The site on this hemerythrin-like domain-containing protein from Zoogloea poses a problem of mixed chemistry. Its helices expose tryptophan, valine and methionine side chains among acidic residues and arginines, so a binder has to cover nonpolar surface while accommodating the charges beside it. All structures and outcomes here are computed predictions, untested by experiment.

The target sequence is: MSNIPEWRAELATGSAEIDSQHRHLLELARKVVDSFDTAGCDRETFHWHLNELAVLADEHFATEEALLSAHGDPLLSKHRAEHDQYREQITGLLMAAMRGKLDRAGLCQVLHDWTTHHLLETDMGSRQYLVEHHAP

The starting binder, a 71-residue miniprotein, is: QKKTIKELKAEVEEDFKELMDMFSKAIKRAKGKGDKKRIAKKFRVTMRLIKKYMKRKLARIIEEEEEEEEQ

The two are predicted to dock like this:
């Protein structure tokens, strides 16, 4: 069993688009770990799934940054810097995988830290801001 | 770990070759224009991510060399 968090209603941010992307990211991260285990001799399938995760993550970070910007979130600059670090980490995993230099422990640690820290850090500012400025 | 610009270049060239092979095979197996367009979009995003990754690794190499010179 991977250590990737499962989607739960408590992770909702107030944006259906962001929530849908978080759900897809979690599902794809689990698929990447599973394909590493199941397709141990089929590197092409694993590489393709990892590439899909990198592309989805990049798209998601851009969507979040646009949403935070539109709502005037004062921590946008910090979130962009954190997103860039995550982009680098997932791209590094892809590059290591292409060389056959990626092991399961390294993959799972990065993906677990990435999904866990991203959900906790990115969403708190947006949720709090929306409640404080839009509550009836 | 200290890494020279020459070592970074060689590492990236090898990684790029493997990625190009993966995308070339995907395009050859594609089942229509829509599928090819989807694959091409993934390629463009992947290349942008790699370019940014390279810039950051280069910046760290330069920073590490400056720190060593100051010690």
């Amino acid at each position: 069993m991977s250590n990737i968090p499962e989607w739960r209603a408590e992770l909702a941010t107030g944006s259906a688009e962001i929530d849908s992307q978080h759900r897809h990211l979690l599902e794809l991260a689990r698929k990447v770990v599973d394909s590493f285990d199941t397709a141990g001799c089929d590197r092409e399938t694993f590489h393709w799934h990892l590439n899909e995760l990198a592309v989805l993550a990049d798209e998601h970070f851009a969507t979040e940054e646009a949403l935070l910007s539109a709502h005037g979130d004062p921590l946008l600059s910090k979130h962009r810097a954190e997103h860039d670090q995550y982009r680098e980490q997932i791209t590094g995993l892809l590059m290591a995988a292409m060389r056959g230099k990626l092991d399961r422990a390294g993959l799972c640690q990065v993906l677990h830290d990435w999904t866990t820290h991203h959900l906790l850090e990115t969403d708190m500012g947006s949720r709090q801001y929306l409640v404080e400025h839009h509550a009836p | 770990q200290k890494k020279t610009i020459k070592e970074l270049k060689a590492e990236v060239e090898e990684d790029f070759k493997e990625l190009m092979d993966m995308f070339s095979k995907a395009i050859k197996r594609a089942k229509g224009k829509g599928d090819k367009k989807r694959i091409a979009k993934k390629f463009r995003v992947t290349m942008r991510l790699i370019k940014k990754y390279m810039k950051r690794k280069l910046a760290r190499i330069i920073e590490e060399e400056e720190e060593e010179e100051e010690q």

The binder's first helix runs from the target's Arg99 past Met98 to Trp48. Its second returns across the target's Val55 toward Glu88 and Met95. Every substitution is in the binder, and each trial is made on, and compared with, the best design so far.

## Trial 1: positions 29 and 49

Arg29 to Glu, together with Leu49 to Phe, is predicted to destabilize the complex severely. Arg29 forms a salt bridge with the target's Glu44, while Leu49 nestles against the target's Ala54, Asp58 and Arg87. The variant cannot be placed reliably, so its contacts are unknown. Repulsion between glutamates and crowding by the ring are both plausible causes. The starting design stays.

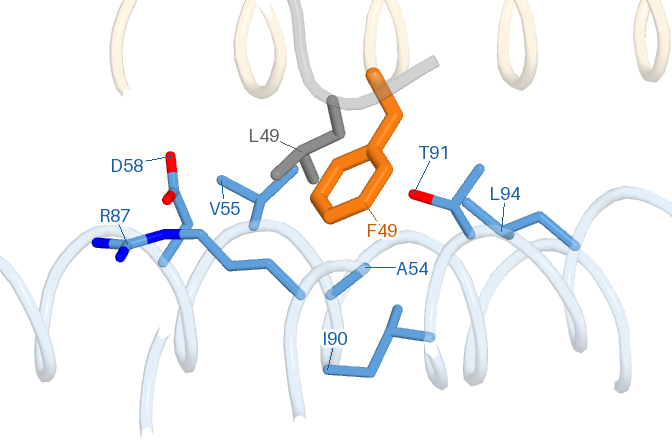
Leu49 to Phe, with the old side chain gray, the new one orange, and target residues including Ala54, Asp58 and Arg87 blue. Here and below, any dashes link polar atoms that lie close in one sampled model; the discussion ignores those that don't recur across predictions.

## Trial 2: positions 13 and 57

Changing Glu13 to Lys and Lys57 to Gln is predicted to stabilize the complex. Position 13, on the first helix, has no persistent target contact either way. On the second helix, Gln57 makes a hydrogen bond to the target's Glu88, where lysine had no regular partner. That bond may be the reason, though the added positive charge at 13 could also suit an acidic target from a distance. Both substitutions are carried forward.

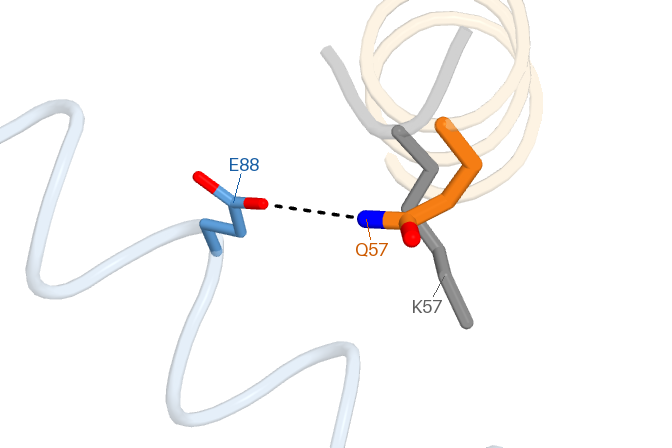
Lys57 to Gln, beside the target's Glu88.

## Trial 3: positions 25 and 60

Lys25 to Arg with Arg60 to Lys leaves predicted stability about the same. Both keep their charge and their salt bridges, position 25 to the target's Glu44 and position 60 to its Glu88. Arg25 and the binder's Met22 also come to lie against the target's Glu44, while Met22 leaves the target's Met98. Either basic side chain seems to serve, and the pair is not kept.

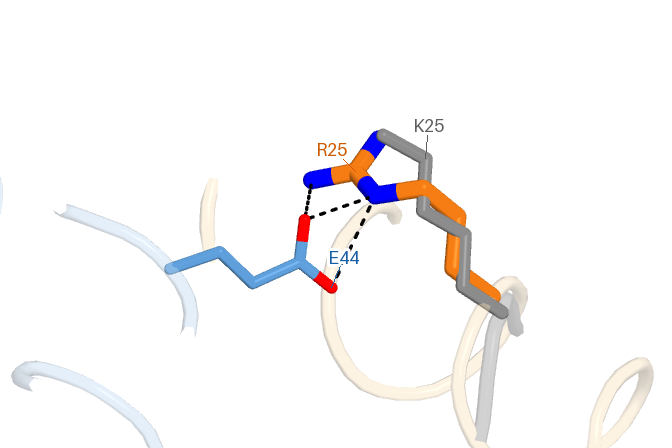
Lys25 to Arg, next to the target's Glu44.

## Trial 4: position 50

Ile50 to Met makes no appreciable difference to the modelled stability. Both side chains reach from the second helix to the target's Met95, so one nonpolar contact replaces another. Nearby, the target's Met98 gains contact with the binder's Asp15 and loses it with the binder's Met22. Ile50 stays.

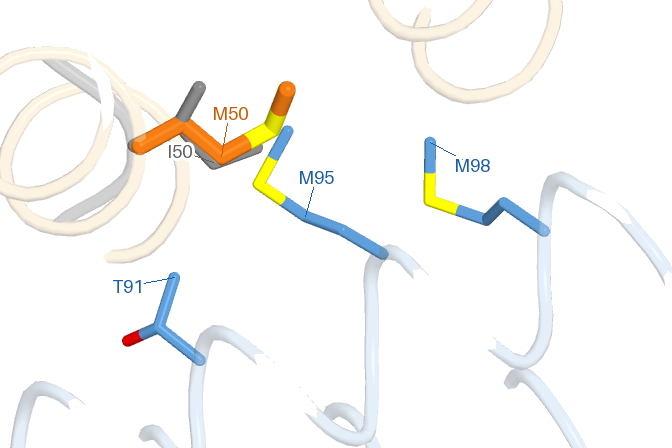
Ile50 to Met, with the target's Thr91, Met95 and Met98.

## Trial 5: positions 25 and 42

With Lys25 to Pro and Lys42 to Glu, the complex is predicted to be about as stable as before. Proline gives up the salt bridge to the target's Glu44. Lys42 lies across the target's Trp48 and Val55 and pairs with its Glu52, whereas Glu42 keeps only the valine contact and brings a like charge near Glu52.

These losses, plus a proline within a helix, would ordinarily be costly, and the contacts do not explain the tolerance. Perhaps neither salt bridge contributes much. Both substitutions are dropped.

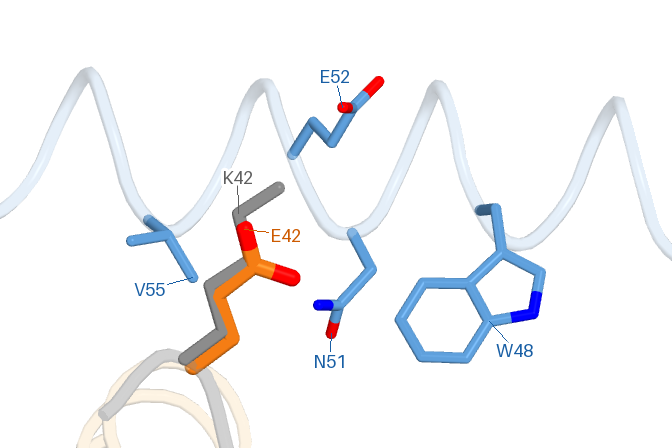
Lys42 to Glu, among the target's Trp48, Asn51, Glu52 and Val55.

## Trial 6: position 42

Lys42 to Met is predicted to stabilize the complex. From the second helix, methionine fits against the target's Trp48, Asn51, Glu52 and Val55, and the binder's Arg38 takes over the salt bridge to Glu52. The gain comes despite the binder's Met22 and Phe23 losing contact with the target's Met98 and Asn51, respectively.

Since the variant with reversed charge here fared about the same as lysine, the likely reading is that this spot rewards nonpolar coverage more than either charge. Met42 joins the best design so far.

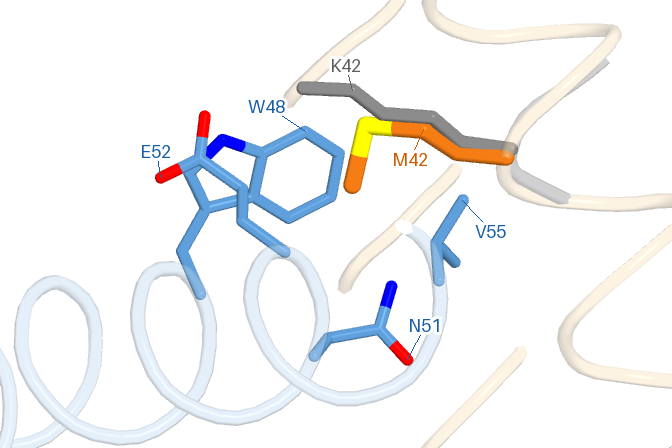
Lys42 to Met, with the target's Trp48, Asn51, Glu52 and Val55.

## Trial 7: positions 22 and 45

A large destabilization is predicted for Met22 to Tyr combined with Val45 to Gly. Met22 lies against the target's His47, Trp48 and Asn51. The stiffer tyrosine keeps His47 and reaches the target's Met98, but loses the others. Val45 covers the target's Val55 and Asp58, while glycine only grazes Val55.

The binder's Ala26 also leaves the target's Trp48, and its Lys41 loses a salt bridge to the target's Glu59, although its Leu49 and Gln57 pick up contacts. Uncovering the tryptophan could be responsible, as could a glycine that strips away packing and loosens the second helix. Neither is retained.

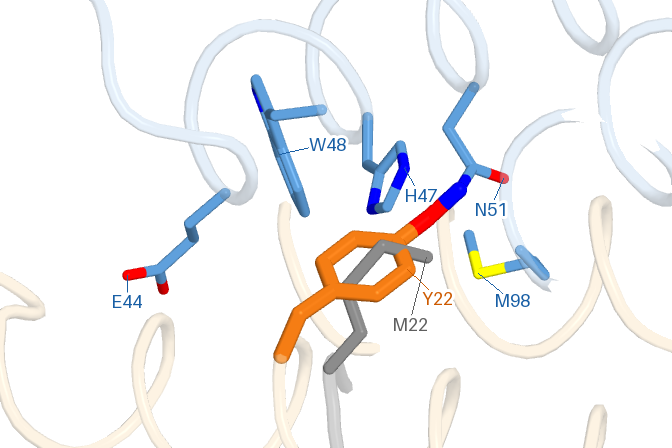
Met22 to Tyr, near the target's His47, Trp48, Asn51 and Met98.

## Trial 8: position 3

Lys3 to Ser is predicted to be essentially neutral for the complex. The lysine, in a loop near the binder's amino terminus, sits close to the target's positively charged Arg99, and serine makes no lasting contact. Relieving that repulsion probably matters little because a loop lysine can move away into water. Lys3 remains.

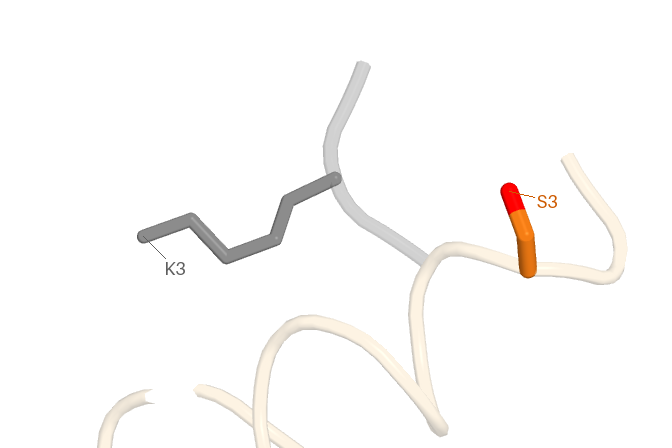
Lys3 to Ser, with the old binder laid onto the new pose and no target residue near enough to draw.

## Trial 9: positions 15 and 53

Asp15 to Lys and Tyr53 to Thr together are predicted to destabilize the complex greatly. Position 15 still touches the target's Met95, but its salt bridge with the target's Arg99 becomes a meeting of positive charges. Tyr53 spreads over the target's Glu88, Thr91, Gly92 and Met95, whereas threonine scarcely reaches Glu88 and Thr91. The binder's Glu11, Lys25 and Thr46 lose contacts too.

A target glycine leaves a shallow hollow well suited to a flat ring, so losing the ring may matter, but its effect cannot be separated from the repulsion. The pair is discarded.

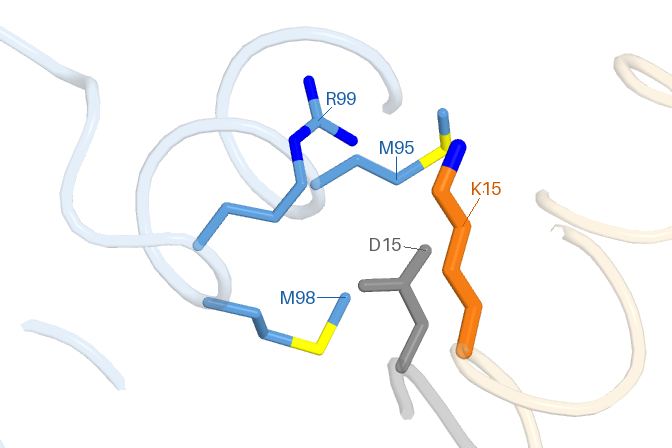
Asp15 to Lys, with the target's Met95, Met98 and Arg99.

## Trial 10: position 53

Predicted stability holds level when Tyr53 changes to Phe. The ring covers the same stretch of target, Glu88, Thr91, Gly92 and Met95, and the binder's Glu11 gains a salt bridge to the target's Lys101. The hydroxyl appears dispensable, which fits the idea that the ring does the work. Tyr53 stays.

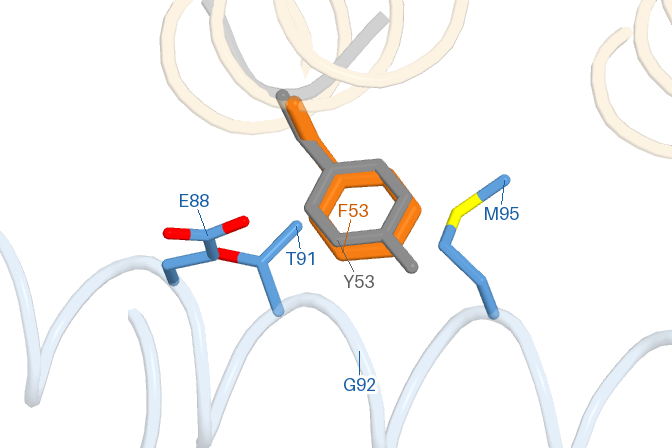
Tyr53 to Phe, with the target's Glu88, Thr91, Gly92 and Met95.

## Trial 11: positions 11 and 45

Glu11 to Tyr with Val45 to Ile is predicted neither to stabilize nor to destabilize the complex noticeably. Tyrosine only brushes the target's Arg99, where glutamate forms a salt bridge. Isoleucine keeps the contacts with the target's Val55 and Asp58 and extends to its Glu59, while the binder's Glu18 and Met22 meet the target's Met98. Gains may offset losses, or all may be minor. Neither substitution goes forward.

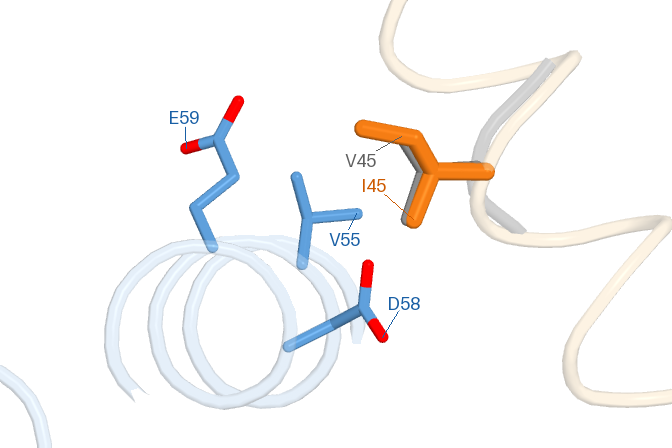
Val45 to Ile, beside the target's Val55, Asp58 and Glu59.

## Trial 12: position 15

Replacing Asp15 with Ser is predicted to stabilize the complex. Serine trades the salt bridge with the target's Arg99 for a hydrogen bond, stays against the target's Met95, and adds a hydrogen bond to that methionine's backbone. Along the first helix, the binder's Val12, Glu14 and Glu18 now touch the target's Met95, Arg99 and Met98, respectively. The binder's Lys3 no longer sits near that arginine, and its Thr46 loses some packing against the target's Asn51.

A small, neutral hydrogen-bonding group plausibly lets the helix settle more closely than aspartate or lysine allows. Ser15 is carried forward.

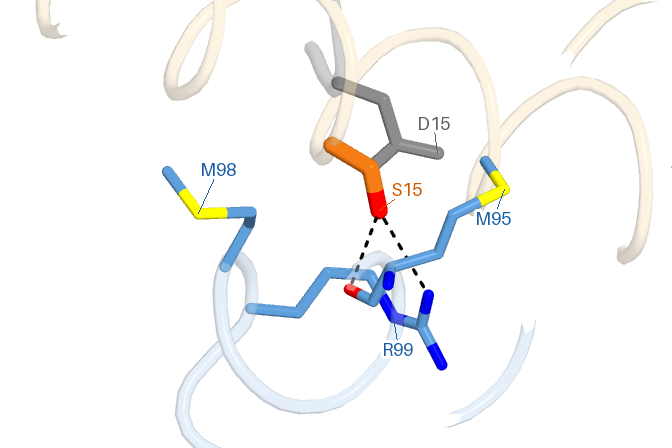
Asp15 to Ser, with the target's Met95, Met98 and Arg99.

## Trial 13: position 50

Ile50 to Met, now in a binder carrying Met42 and Ser15, again leaves the predicted stability much as it is. Either residue touches the target's Met95, and no other contacts change. The position seems indifferent to whether this nonpolar chain is branched, and Ile50 is kept.

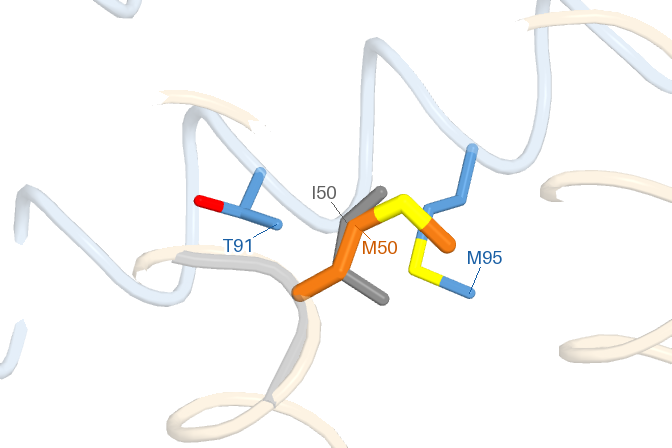
Ile50 to Met, near the target's Thr91 and Met95.

## Trial 14: position 11

No real change in stability is predicted for Glu11 to Gln. Glutamine has nearly the same shape and still lies along the target's Arg99, but cannot form the salt bridge. That ion pair is probably worth little, as is common where water competes for the charges. Glu11 remains.

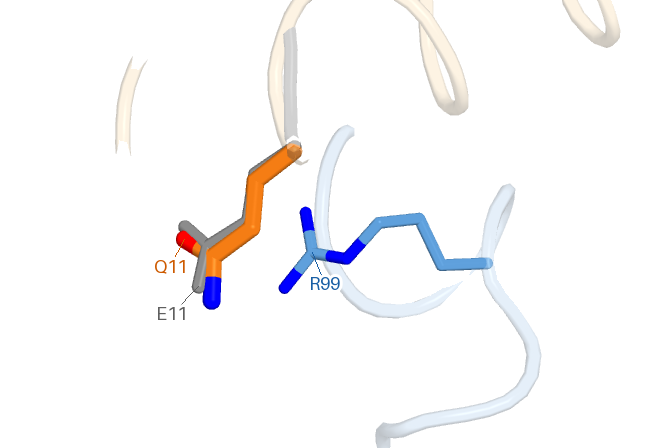
Glu11 to Gln, beside the target's Arg99.

## Trial 15: position 22

Met22 to Leu gives a complex of similar predicted stability. Leucine loses the target's Asn51 but keeps its His47, Trp48 and Met98. Unlike the tyrosine tried earlier, it preserves the tryptophan contact, which hints that this contact matters more than the one to asparagine. Met22 stays.

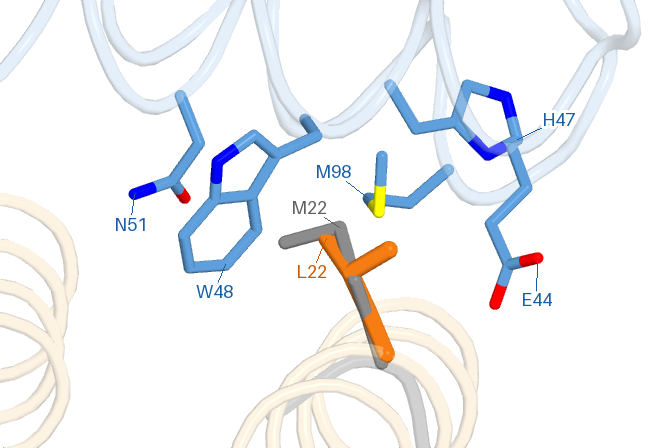
Met22 to Leu, among the target's His47, Trp48, Asn51 and Met98.

## Trial 16: position 46

Thr46 to Tyr is predicted to destabilize the complex sharply. Threonine, on the second helix at the centre of the interface, hydrogen-bonds to the target's Asn51. Tyrosine bonds to both the side chain and backbone of that asparagine and presses against the target's Val55 and Leu94. However, the binder's Leu19, Met22 and Phe23 lose their respective contacts with the target's Leu94, Met98 and Asn51. The large ring probably wins its own contacts by wedging the first helix away. Thr46 is retained.

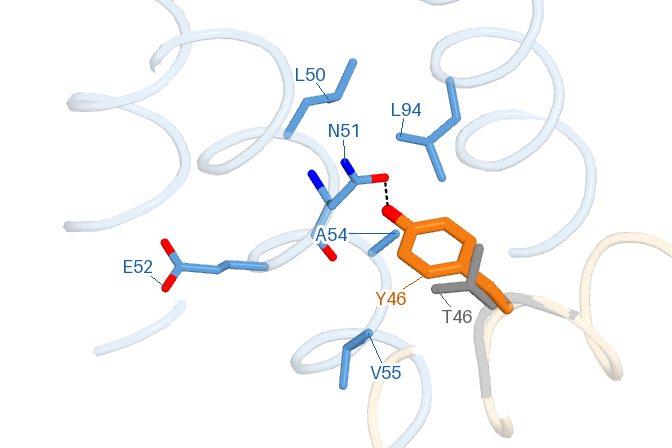
Thr46 to Tyr, with target residues including Asn51, Val55 and Leu94.

## The resulting design

The best design overall comes from trial 12 and carries Glu13 to Lys, Asp15 to Ser, Lys42 to Met and Lys57 to Gln. It is predicted to form a far more stable complex than the starting design, with a confidently modelled interface.

Its sequence is: QKKTIKELKAEVKESFKELMDMFSKAIKRAKGKGDKKRIAKMFRVTMRLIKKYMKRQLARIIEEEEEEEEQ

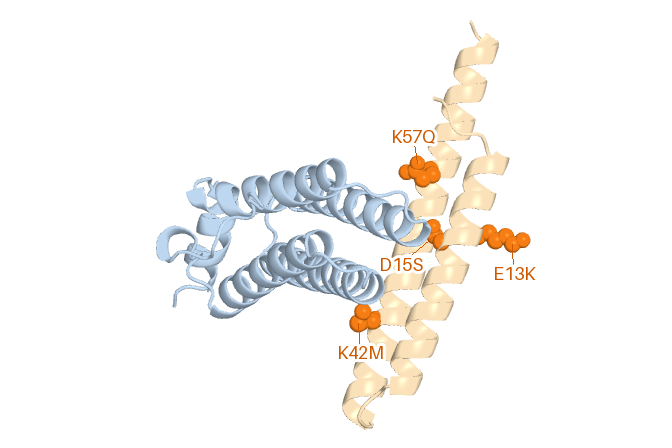
The whole final complex, with the target pale blue, the binder pale orange, and side chains that differ from the start as orange spheres.

## What this target wants

The predictions favor close nonpolar coverage of the target's Trp48, Val55, Met95 and Met98. On the binder, that means methionine at 42, methionine or leucine at 22, isoleucine or methionine at 50, an aromatic ring at 53, and probably valine or isoleucine at 45. Small hydrogen-bonding residues are favored where space seems tight: serine at 15, by the target's Met95 and Arg99, and threonine at 46, by its Asn51. Glutamine at 57, reaching the target's Glu88, is favored in combination with lysine at 13.

Basic binder residues line the target's acidic rim, but several salt bridges around the site can be exchanged or lost at little predicted cost. The clearest thing to avoid is a bulky ring at binder position 46. The predictions also disfavor Glu29 with Phe49, Tyr22 with Gly45, and Lys15 with Thr53. Although each was tested only as a pair, they suggest caution about enlarging side chains that already fit, cutting back those that cover nonpolar surface, and setting like charges against the target's Glu44 or Arg99.